The target was PhoP, an alkaline phosphatase synthesis transcriptional regulatory protein from Pirellulaceae; the sequence used may represent a single domain. Its binding site lay on a helix bearing both nonpolar and charged side chains, a neighbouring strand, and part of a second helix. The binder was a 64-residue helical miniprotein. All structures and binding outcomes described here were computational predictions, not measurements.

Target sequence: MPSSRRILIVEDDEAIRFATVLRLRQQGYQTFTASDGEAGLKAALTLRPDMILMDIRMPKLDGLAALRELKGNPETLHIPVVIVSASPGDQSNALDSGAEYFVRKPYSHELLTQVLASAFAAPTLGR

Starting binder sequence: SAASLANMTPEEKAEFAELLKIAKEELEEMKRELEENGSEVLAEQTREFEATYNKYVKLYREIQ

Predicted starting complex, target first:
């Protein structure tokens, strides 16, 4: 039985979150959402998604802080994280903190599709 | 905001209408998934998506 890949979307902007859900579901993904970093961490533990797509600029717990917590927790460190940001200056911090990919906003549907496919295909290193 | 939407071109309005049609179809699928696998996390996310959908339908009607 084929199973959909499960993506957790962590995004505080309602319109962006809504549009992202639509785009990913149309591509055959199952989606879940969280509106801030704290909710994202809780959802990651509860849902055990196959991938997390996470914005950096969020209230309360920002995306870099959430990324560090995900990668520091044995129960979630294996989940690939794609960081999304309007600021290209965030790229090195995101990748150094363990993000598998960094995507600059605004991004095309085609770019996001390619990034997600690459992130799912990347071998998991046992390090 | 409604003010930003008031200046939409006819082409942009048509694109927004198509987005809402797709969103309605996806909301119905999310509700079917919830019926089959009723987690509280999925239920809350479905309620949020429906509320946003209803808000945007109302905005679309206001700019006609």
């Amino acid at each position: 039985m084929p199973s959909s890949r499960r993506i957790l979307i962590v995004e505080d902007d309602e319109a962006i979150r809504f549009a992202t859900v639509l785009r990913l579901r149309q591509q055959g993904y199952q989606t879940f959402t969280a509106s801030d970093g704290e909710a994202g961490l809780k959802a990651a533990l509860t849902l055990r998604p196959d991938m997390i797509l996470m914005d950096i600029r969020m209230p309360k717990l920002d995306g870099l802080a959430a990324l560090r917590e995900l990668k520091g927790n044995p129960e979630t460190l294996h989940i690939p994280v794609v960081i999304v940001s309007a600021s290209p200056g965030d790229q090195s911090n995101a990748l150094d903190s363990g993000a598998e990919y960094f995507v600059r906003k605004p991004y095309s549907h085609e770019l996001l599709t390619q990034v997600l496919a690459s992130a799912f295909a990347a071998p998991t290193l046992g390090r | 905001s409604a003010a930003s939407l008031a200046n939409m071109t006819p082409e942009e309005k048509a694109e927004f209408a198509e987005l809402l049609k797709i969103a309605k179809e996806e909301l119905e699928e999310m509700k079917r998934e919830l019926e089959e696998n009723g987690s509280e996390v999925l239920a809350e996310q479905t309620r949020e998506f429906e509320a946003t959908y209803n808000k945007y339908v109302k905005l679309y009607r206001e700019i006609q």

At the start, the binder's second helix placed Leu19 and Ala23 against target Leu22, while binder Glu26 and Glu33 formed salt bridges with target Arg25. From the third helix, Phe49 lay against target Phe18 and Val21, and Gln45 reached the strand. Binder Glu48 paired with target Arg17, and binder Lys55 with target Glu14. Each trial edited the running best, initially this design, and was compared with it.

## Trial 1: Positions 22, 23, 26 and 30

Changing isoleucine 22 to methionine, alanine 23 to leucine, glutamate 26 to leucine and methionine 30 to tyrosine was predicted to diminish binding greatly. No reliable complex emerged. Binder Glu26 had made a salt bridge to target Arg25 and a hydrogen bond to Gln26, neither of which a leucine side chain can supply. Crowding at position 23 was also possible, but the effects could not be separated.

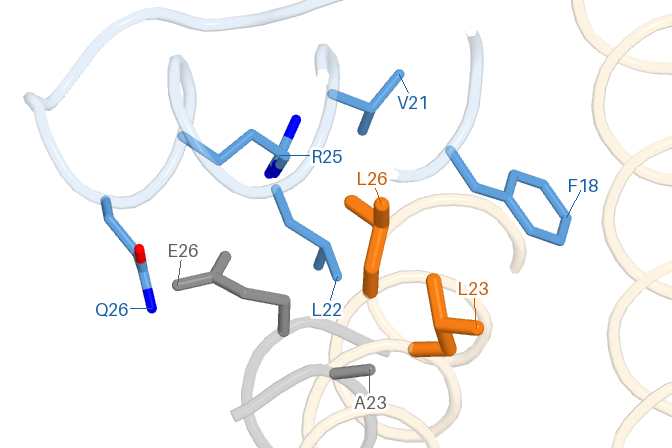
Glutamate 26 to leucine and alanine 23 to leucine near target Phe18, Leu22 and Arg25, with old side chains gray, new ones orange and target residues blue. Dashes in these pictures mark polar contacts in a single prediction; the text counts only contacts that most of the models share.

## Trial 2: Positions 23, 26, 30 and 49

A variant combining alanine 23 to tryptophan, glutamate 26 to aspartate, methionine 30 to aspartate and phenylalanine 49 to valine came out far behind in the prediction. Its placement was uncertain. Binder Ala23 and Phe49 had both touched target Phe18, so greatly enlarging one and shrinking the other may have spoiled the fit around that ring.

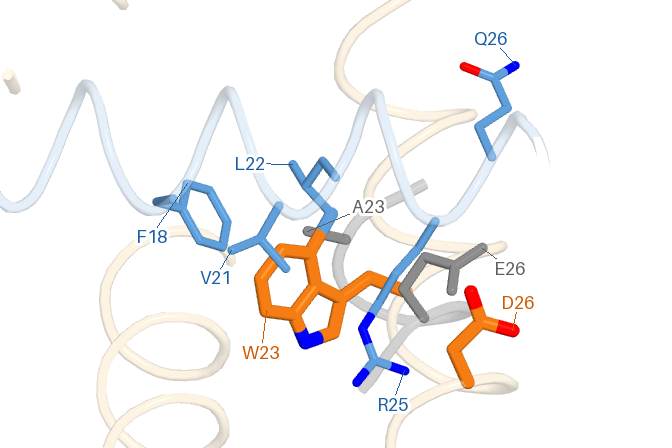
Alanine 23 to tryptophan and glutamate 26 to aspartate near target Phe18, Leu22 and Arg25.

## Trial 3: Position 29

The edit of glutamate 29 to glutamine was predicted to be neutral. Both side chains only grazed target Arg25, suggesting that this charge contributed little in the starting arrangement. Binder Tyr56 gained a hydrogen bond to target Glu14 without evident benefit, and the starting design was kept.

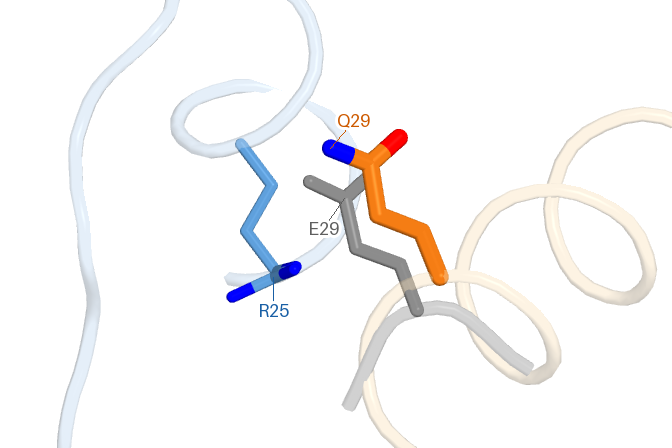
Glutamate 29 to glutamine beside target Arg25.

## Trial 4: Positions 22, 26, 29 and 45

Together, isoleucine 22 to proline, glutamate 26 to aspartate, glutamate 29 to tryptophan and glutamine 45 to methionine were predicted to be strongly deleterious. The binder could not be positioned with confidence. Methionine could not reproduce the hydrogen bond from binder Gln45 to the backbone of target Thr33, and proline may have disturbed the helix where it met target Gln26. No edit could be singled out.

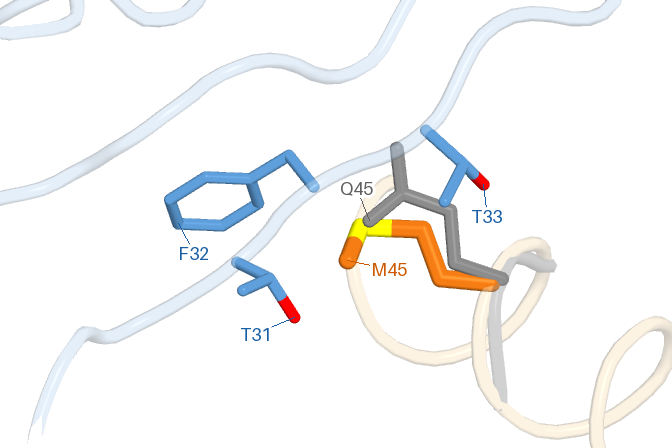
Glutamine 45 to methionine, laid onto the earlier design's pose beside target Thr31, Phe32 and Thr33.

## Trial 5: Positions 29, 41, 42 and 55

With glutamate 29 to phenylalanine, valine 41 to arginine, leucine 42 to valine and lysine 55 to methionine, the design scored far below the running best. No dependable binding arrangement was found. The edits put a charge where binder Val41 had met nonpolar target Leu47 and removed the charge that paired with target Glu14; either could have contributed.

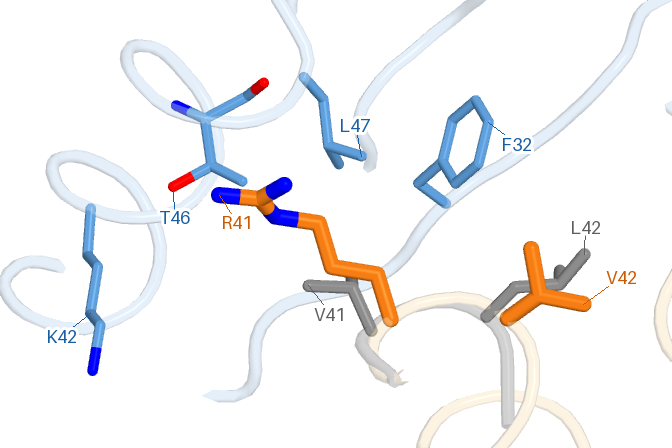
Valine 41 to arginine and leucine 42 to valine, laid onto the earlier design's pose near target Phe32, Lys42 and Leu47.

## Trial 6: Position 33

Changing glutamate 33 to tryptophan was expected to hurt binding severely. This edit alone left the complex without a reliable model. It replaced a salt-bridge partner of target Arg25 with a bulky neutral ring, so lost charge pairing, crowding or both may have been responsible.

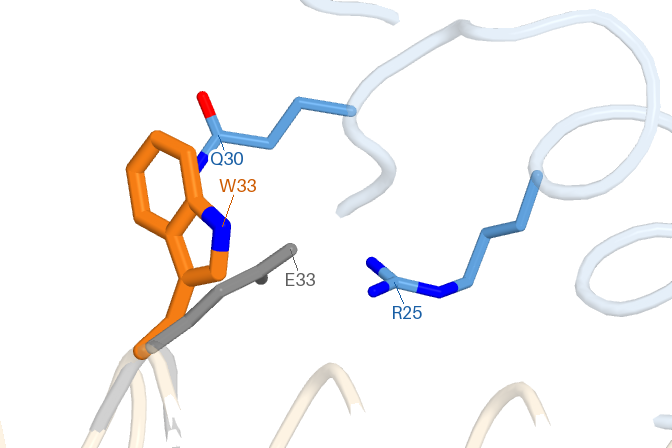
Glutamate 33 to tryptophan, laid onto the earlier design's pose near target Arg25 and Gln30.

## Trial 7: Position 45

The edit of glutamine 45 to phenylalanine was predicted to boost binding. Glutamine had rested against target Phe32 and Thr33 and hydrogen-bonded to the Thr33 backbone. Phenylalanine gave up that bond but extended the packing to Val21 and Thr31, spanning helix and strand. The broader nonpolar coverage probably outweighed the loss. Binder Tyr56 also gained a hydrogen bond to target Glu14, and this variant became the running best.

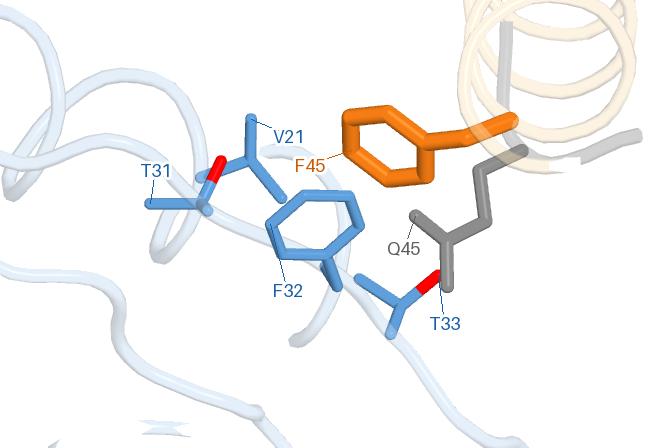
Glutamine 45 to phenylalanine among target Val21, Thr31, Phe32 and Thr33.

## Trial 8: Position 26

The variant with glutamate 26 to histidine came out far behind in the prediction. Histidine still touched target Arg25 and hydrogen-bonded to Gln26, but the salt bridge and the packing against Leu22 disappeared. Binder Met30 also lost contact with target Arg25, and binder Phe45 with target Val21. A new bridge from binder Glu29 to the arginine apparently did not compensate in this setting.

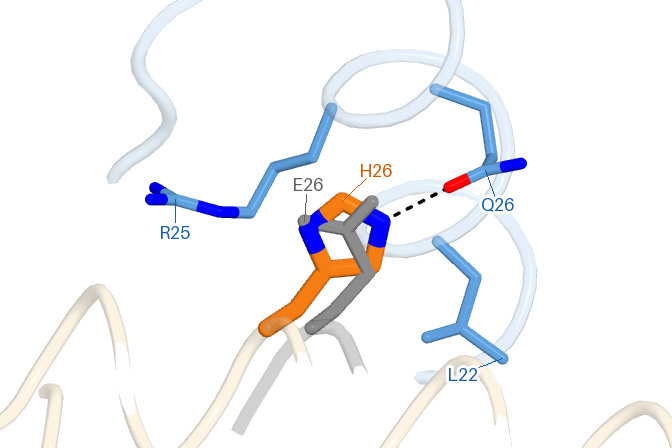
Glutamate 26 to histidine near target Leu22, Arg25 and Gln26.

## Trial 9: Positions 26, 41, 45 and 48

Combining glutamate 26 to tyrosine, valine 41 to tyrosine, phenylalanine 45 to methionine and glutamate 48 to glutamine was predicted to diminish binding sharply. The tyrosines made new hydrogen bonds, Tyr26 to target Thr31 and Tyr41 to the target's Thr33 backbone. However, positions 26 and 48 lost their salt bridges to target Arg25 and Arg17, and Met45 touched only target Phe32. These losses plausibly outweighed the gains.

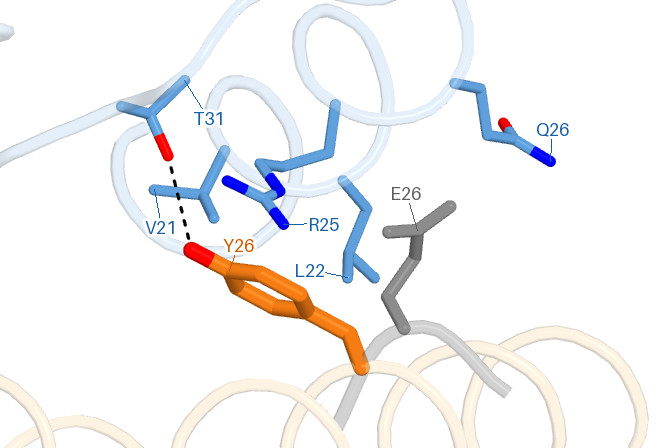
Glutamate 26 to tyrosine near target Val21, Leu22, Arg25 and Thr31.

## Trial 10: Position 33

Changing glutamate 33 to methionine was predicted to be highly deleterious. The salt bridge to target Arg25 gave way to glancing contact with Arg25 and Gln30. Since both tryptophan and the slimmer methionine had fared poorly, the missing charge seemed a likelier explanation than bulk at this stage.

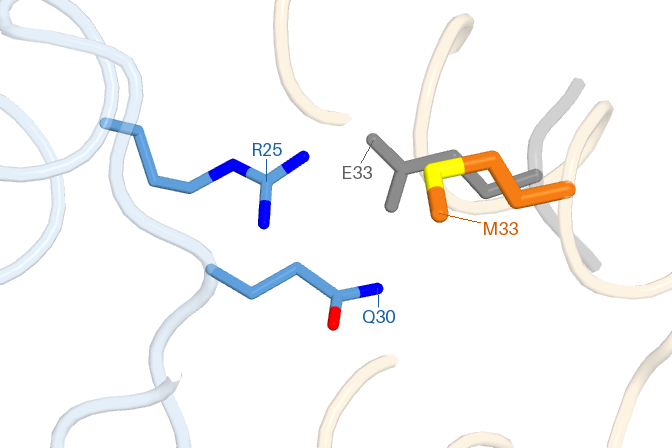
Glutamate 33 to methionine near target Arg25 and Gln30.

## Trial 11: Position 23

With alanine 23 to serine, the design scored below the running best. Both residues lay against target Phe18 and Leu22, so the contacts alone did not explain the decline. A hydroxyl group may have been poorly suited to this nonpolar patch, and serine also favors helices less than alanine does.

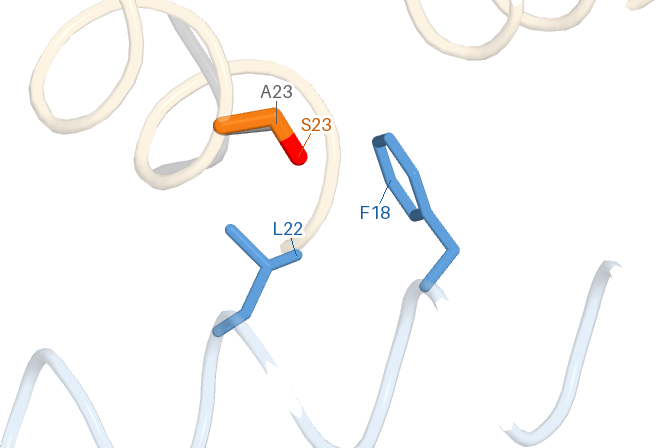
Alanine 23 to serine against target Phe18 and Leu22.

## Trial 12: Positions 26, 29, 45 and 52

A variant carrying glutamate 26 to histidine, glutamate 29 to aspartate, phenylalanine 45 to glutamine and threonine 52 to serine came out ahead in the prediction. It became the running best.

Binder Asp29 formed a salt bridge with target Arg25, while His26 hydrogen-bonded to that arginine and reached target Val21. Binder Gln45 recovered its bond to the target's Thr33 backbone. Ser52 added a hydrogen bond to target Glu14, which threonine had merely touched. There were possible costs: binder Tyr53 left target Phe18, and binder Glu48 approached the like-charged target Glu14.

Histidine alone had been unfavorable, and glutamine reversed an earlier gain. The benefit therefore appeared to depend on the combination, perhaps because His26 could cover target Val21 in place of Phe45.

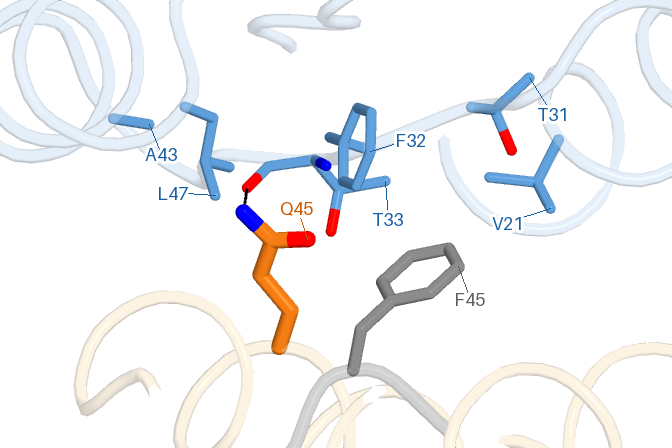
Phenylalanine 45 to glutamine near target Val21, Thr31, Phe32 and Thr33.

## Trial 13: Positions 22, 25, 45 and 56

The combination of isoleucine 22 to phenylalanine, glutamate 25 to proline, glutamine 45 to asparagine and tyrosine 56 to phenylalanine was predicted to be neutral. Binder Asn45 kept the backbone bond to target Thr33 and bonded further to that residue, while Phe22 still met target Gln26. Binder Phe56 could not hydrogen-bond to target Glu14 but touched Ala15, and His26 lost its bond to target Arg25. Gains and losses may have cancelled, even with a proline in the helix. The edits were not retained.

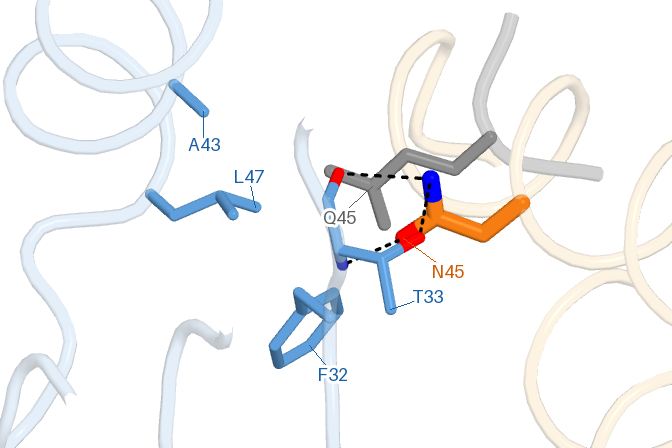
Glutamine 45 to asparagine near target Phe32 and Thr33.

## Trial 14: Positions 30 and 33

Changing methionine 30 to leucine and glutamate 33 to methionine was expected to help binding, and both edits were carried forward. Position 30 had no persistent target contact before or after. Binder Met33 exchanged a hydrogen bond to target Gln30 for packing against Phe32, and binder Ile22 gained contact with target Arg25.

Unlike in trial 10, Glu33 was no longer bridging to Arg25, which now paired with binder Asp29. This probably freed position 33 for a nonpolar role, although Leu30 may also have contributed.

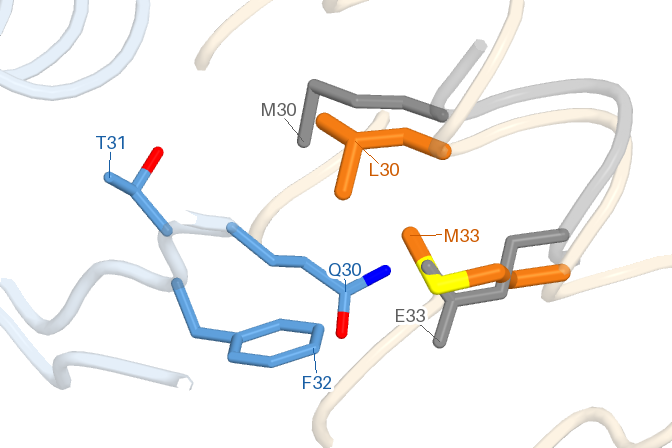
Glutamate 33 to methionine and methionine 30 to leucine near target Gln30, Thr31 and Phe32.

## Trial 15: Positions 19, 25, 48 and 49

The design with leucine 19 to alanine, glutamate 25 to histidine, glutamate 48 to aspartate and phenylalanine 49 to lysine scored far below the running best. No trustworthy complex was obtained. Lysine put a charge where a ring had covered target Phe18 and Val21, alanine offered less surface to Leu22, and aspartate shortened the reach toward Arg17. Any of these might have mattered.

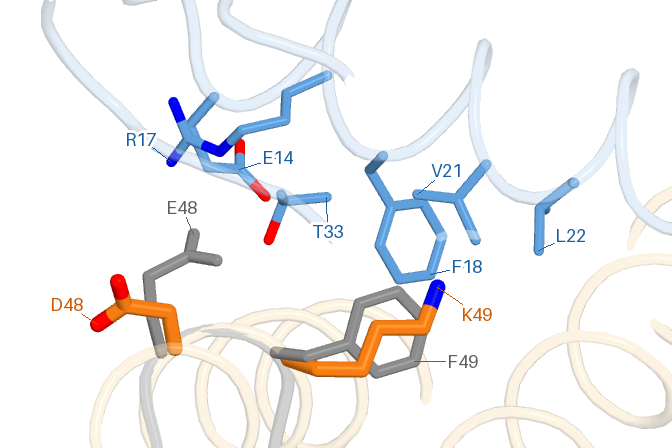
Phenylalanine 49 to lysine and glutamate 48 to aspartate, laid onto the earlier design's pose near target Arg17, Phe18 and Val21.

## Trial 16: Position 9

The edit of threonine 9 to asparagine left predicted binding essentially unchanged and was not kept. Neither side chain at this loop position made lasting contact with the target.

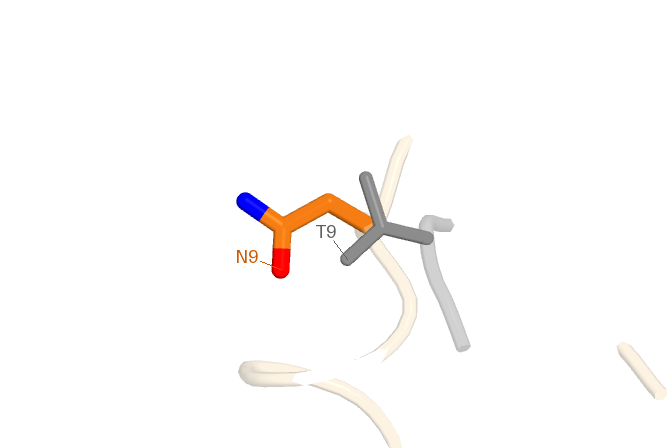
Threonine 9 to asparagine, with no target residue close enough to draw.

## Trial 17: Position 43

Changing alanine 43 to arginine was predicted to be neutral, and the running best stood. Although this position lay on an interface helix, neither residue steadily engaged the target, which probably explained the tolerance for added size and charge.

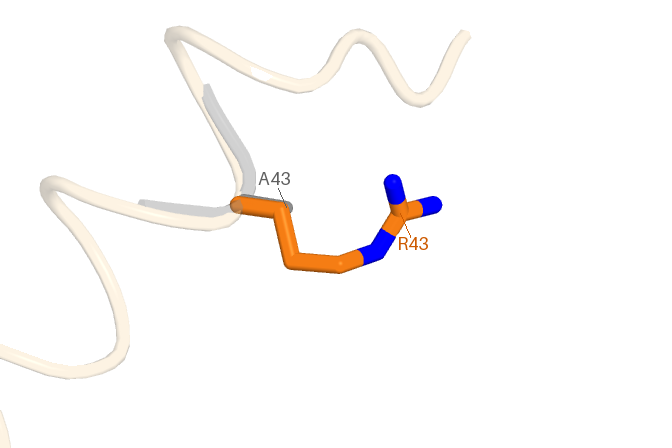
Alanine 43 to arginine, with no target residue close enough to draw.

## The final design

The best design came from trial 14. It had a confidently modelled interface and scored far above the start, from which it differed at His26, Asp29, Leu30, Met33 and Ser52.

Final binder sequence: SAASLANMTPEEKAEFAELLKIAKEHLEDLKRMLEENGSEVLAEQTREFEASYNKYVKLYREIQ

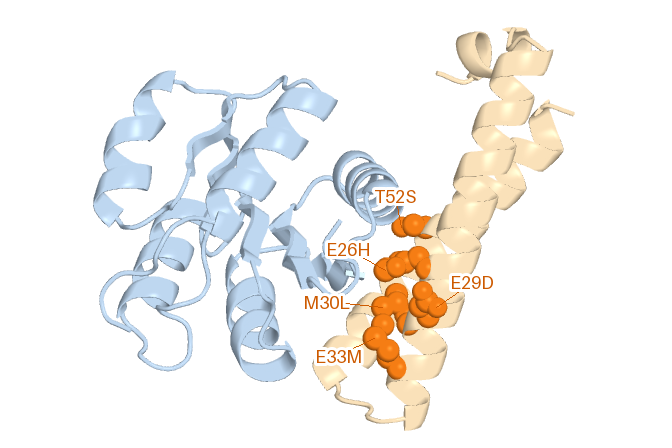
The final complex, with the target pale blue, the binder pale orange and side chains that differ from the start as orange spheres.

The predictions favored nonpolar coverage of target Phe18, Val21 and Leu22, supplied by binder Leu19, a small Ala23 and an aromatic Phe49. Binder Val41 covered target Leu47, and Met33 and Leu42 met target Phe32. Position 45 accepted either a ring spanning helix and strand or an amide bonding to the target's Thr33 backbone, depending on its neighbours.

Around this patch, the favored designs gave each charged target residue a partner: Asp29, supported by His26, for Arg25; Glu48 for Arg17; and Lys55, with the hydroxyls of Ser52 and Tyr56, for Glu14. The predictions argued against a polar residue at position 23 and, less directly, against bulk there or loss of the ring at 49. They also disfavored replacing an acid while it bridged to target Arg25, unless the surrounding contacts were rebuilt with it.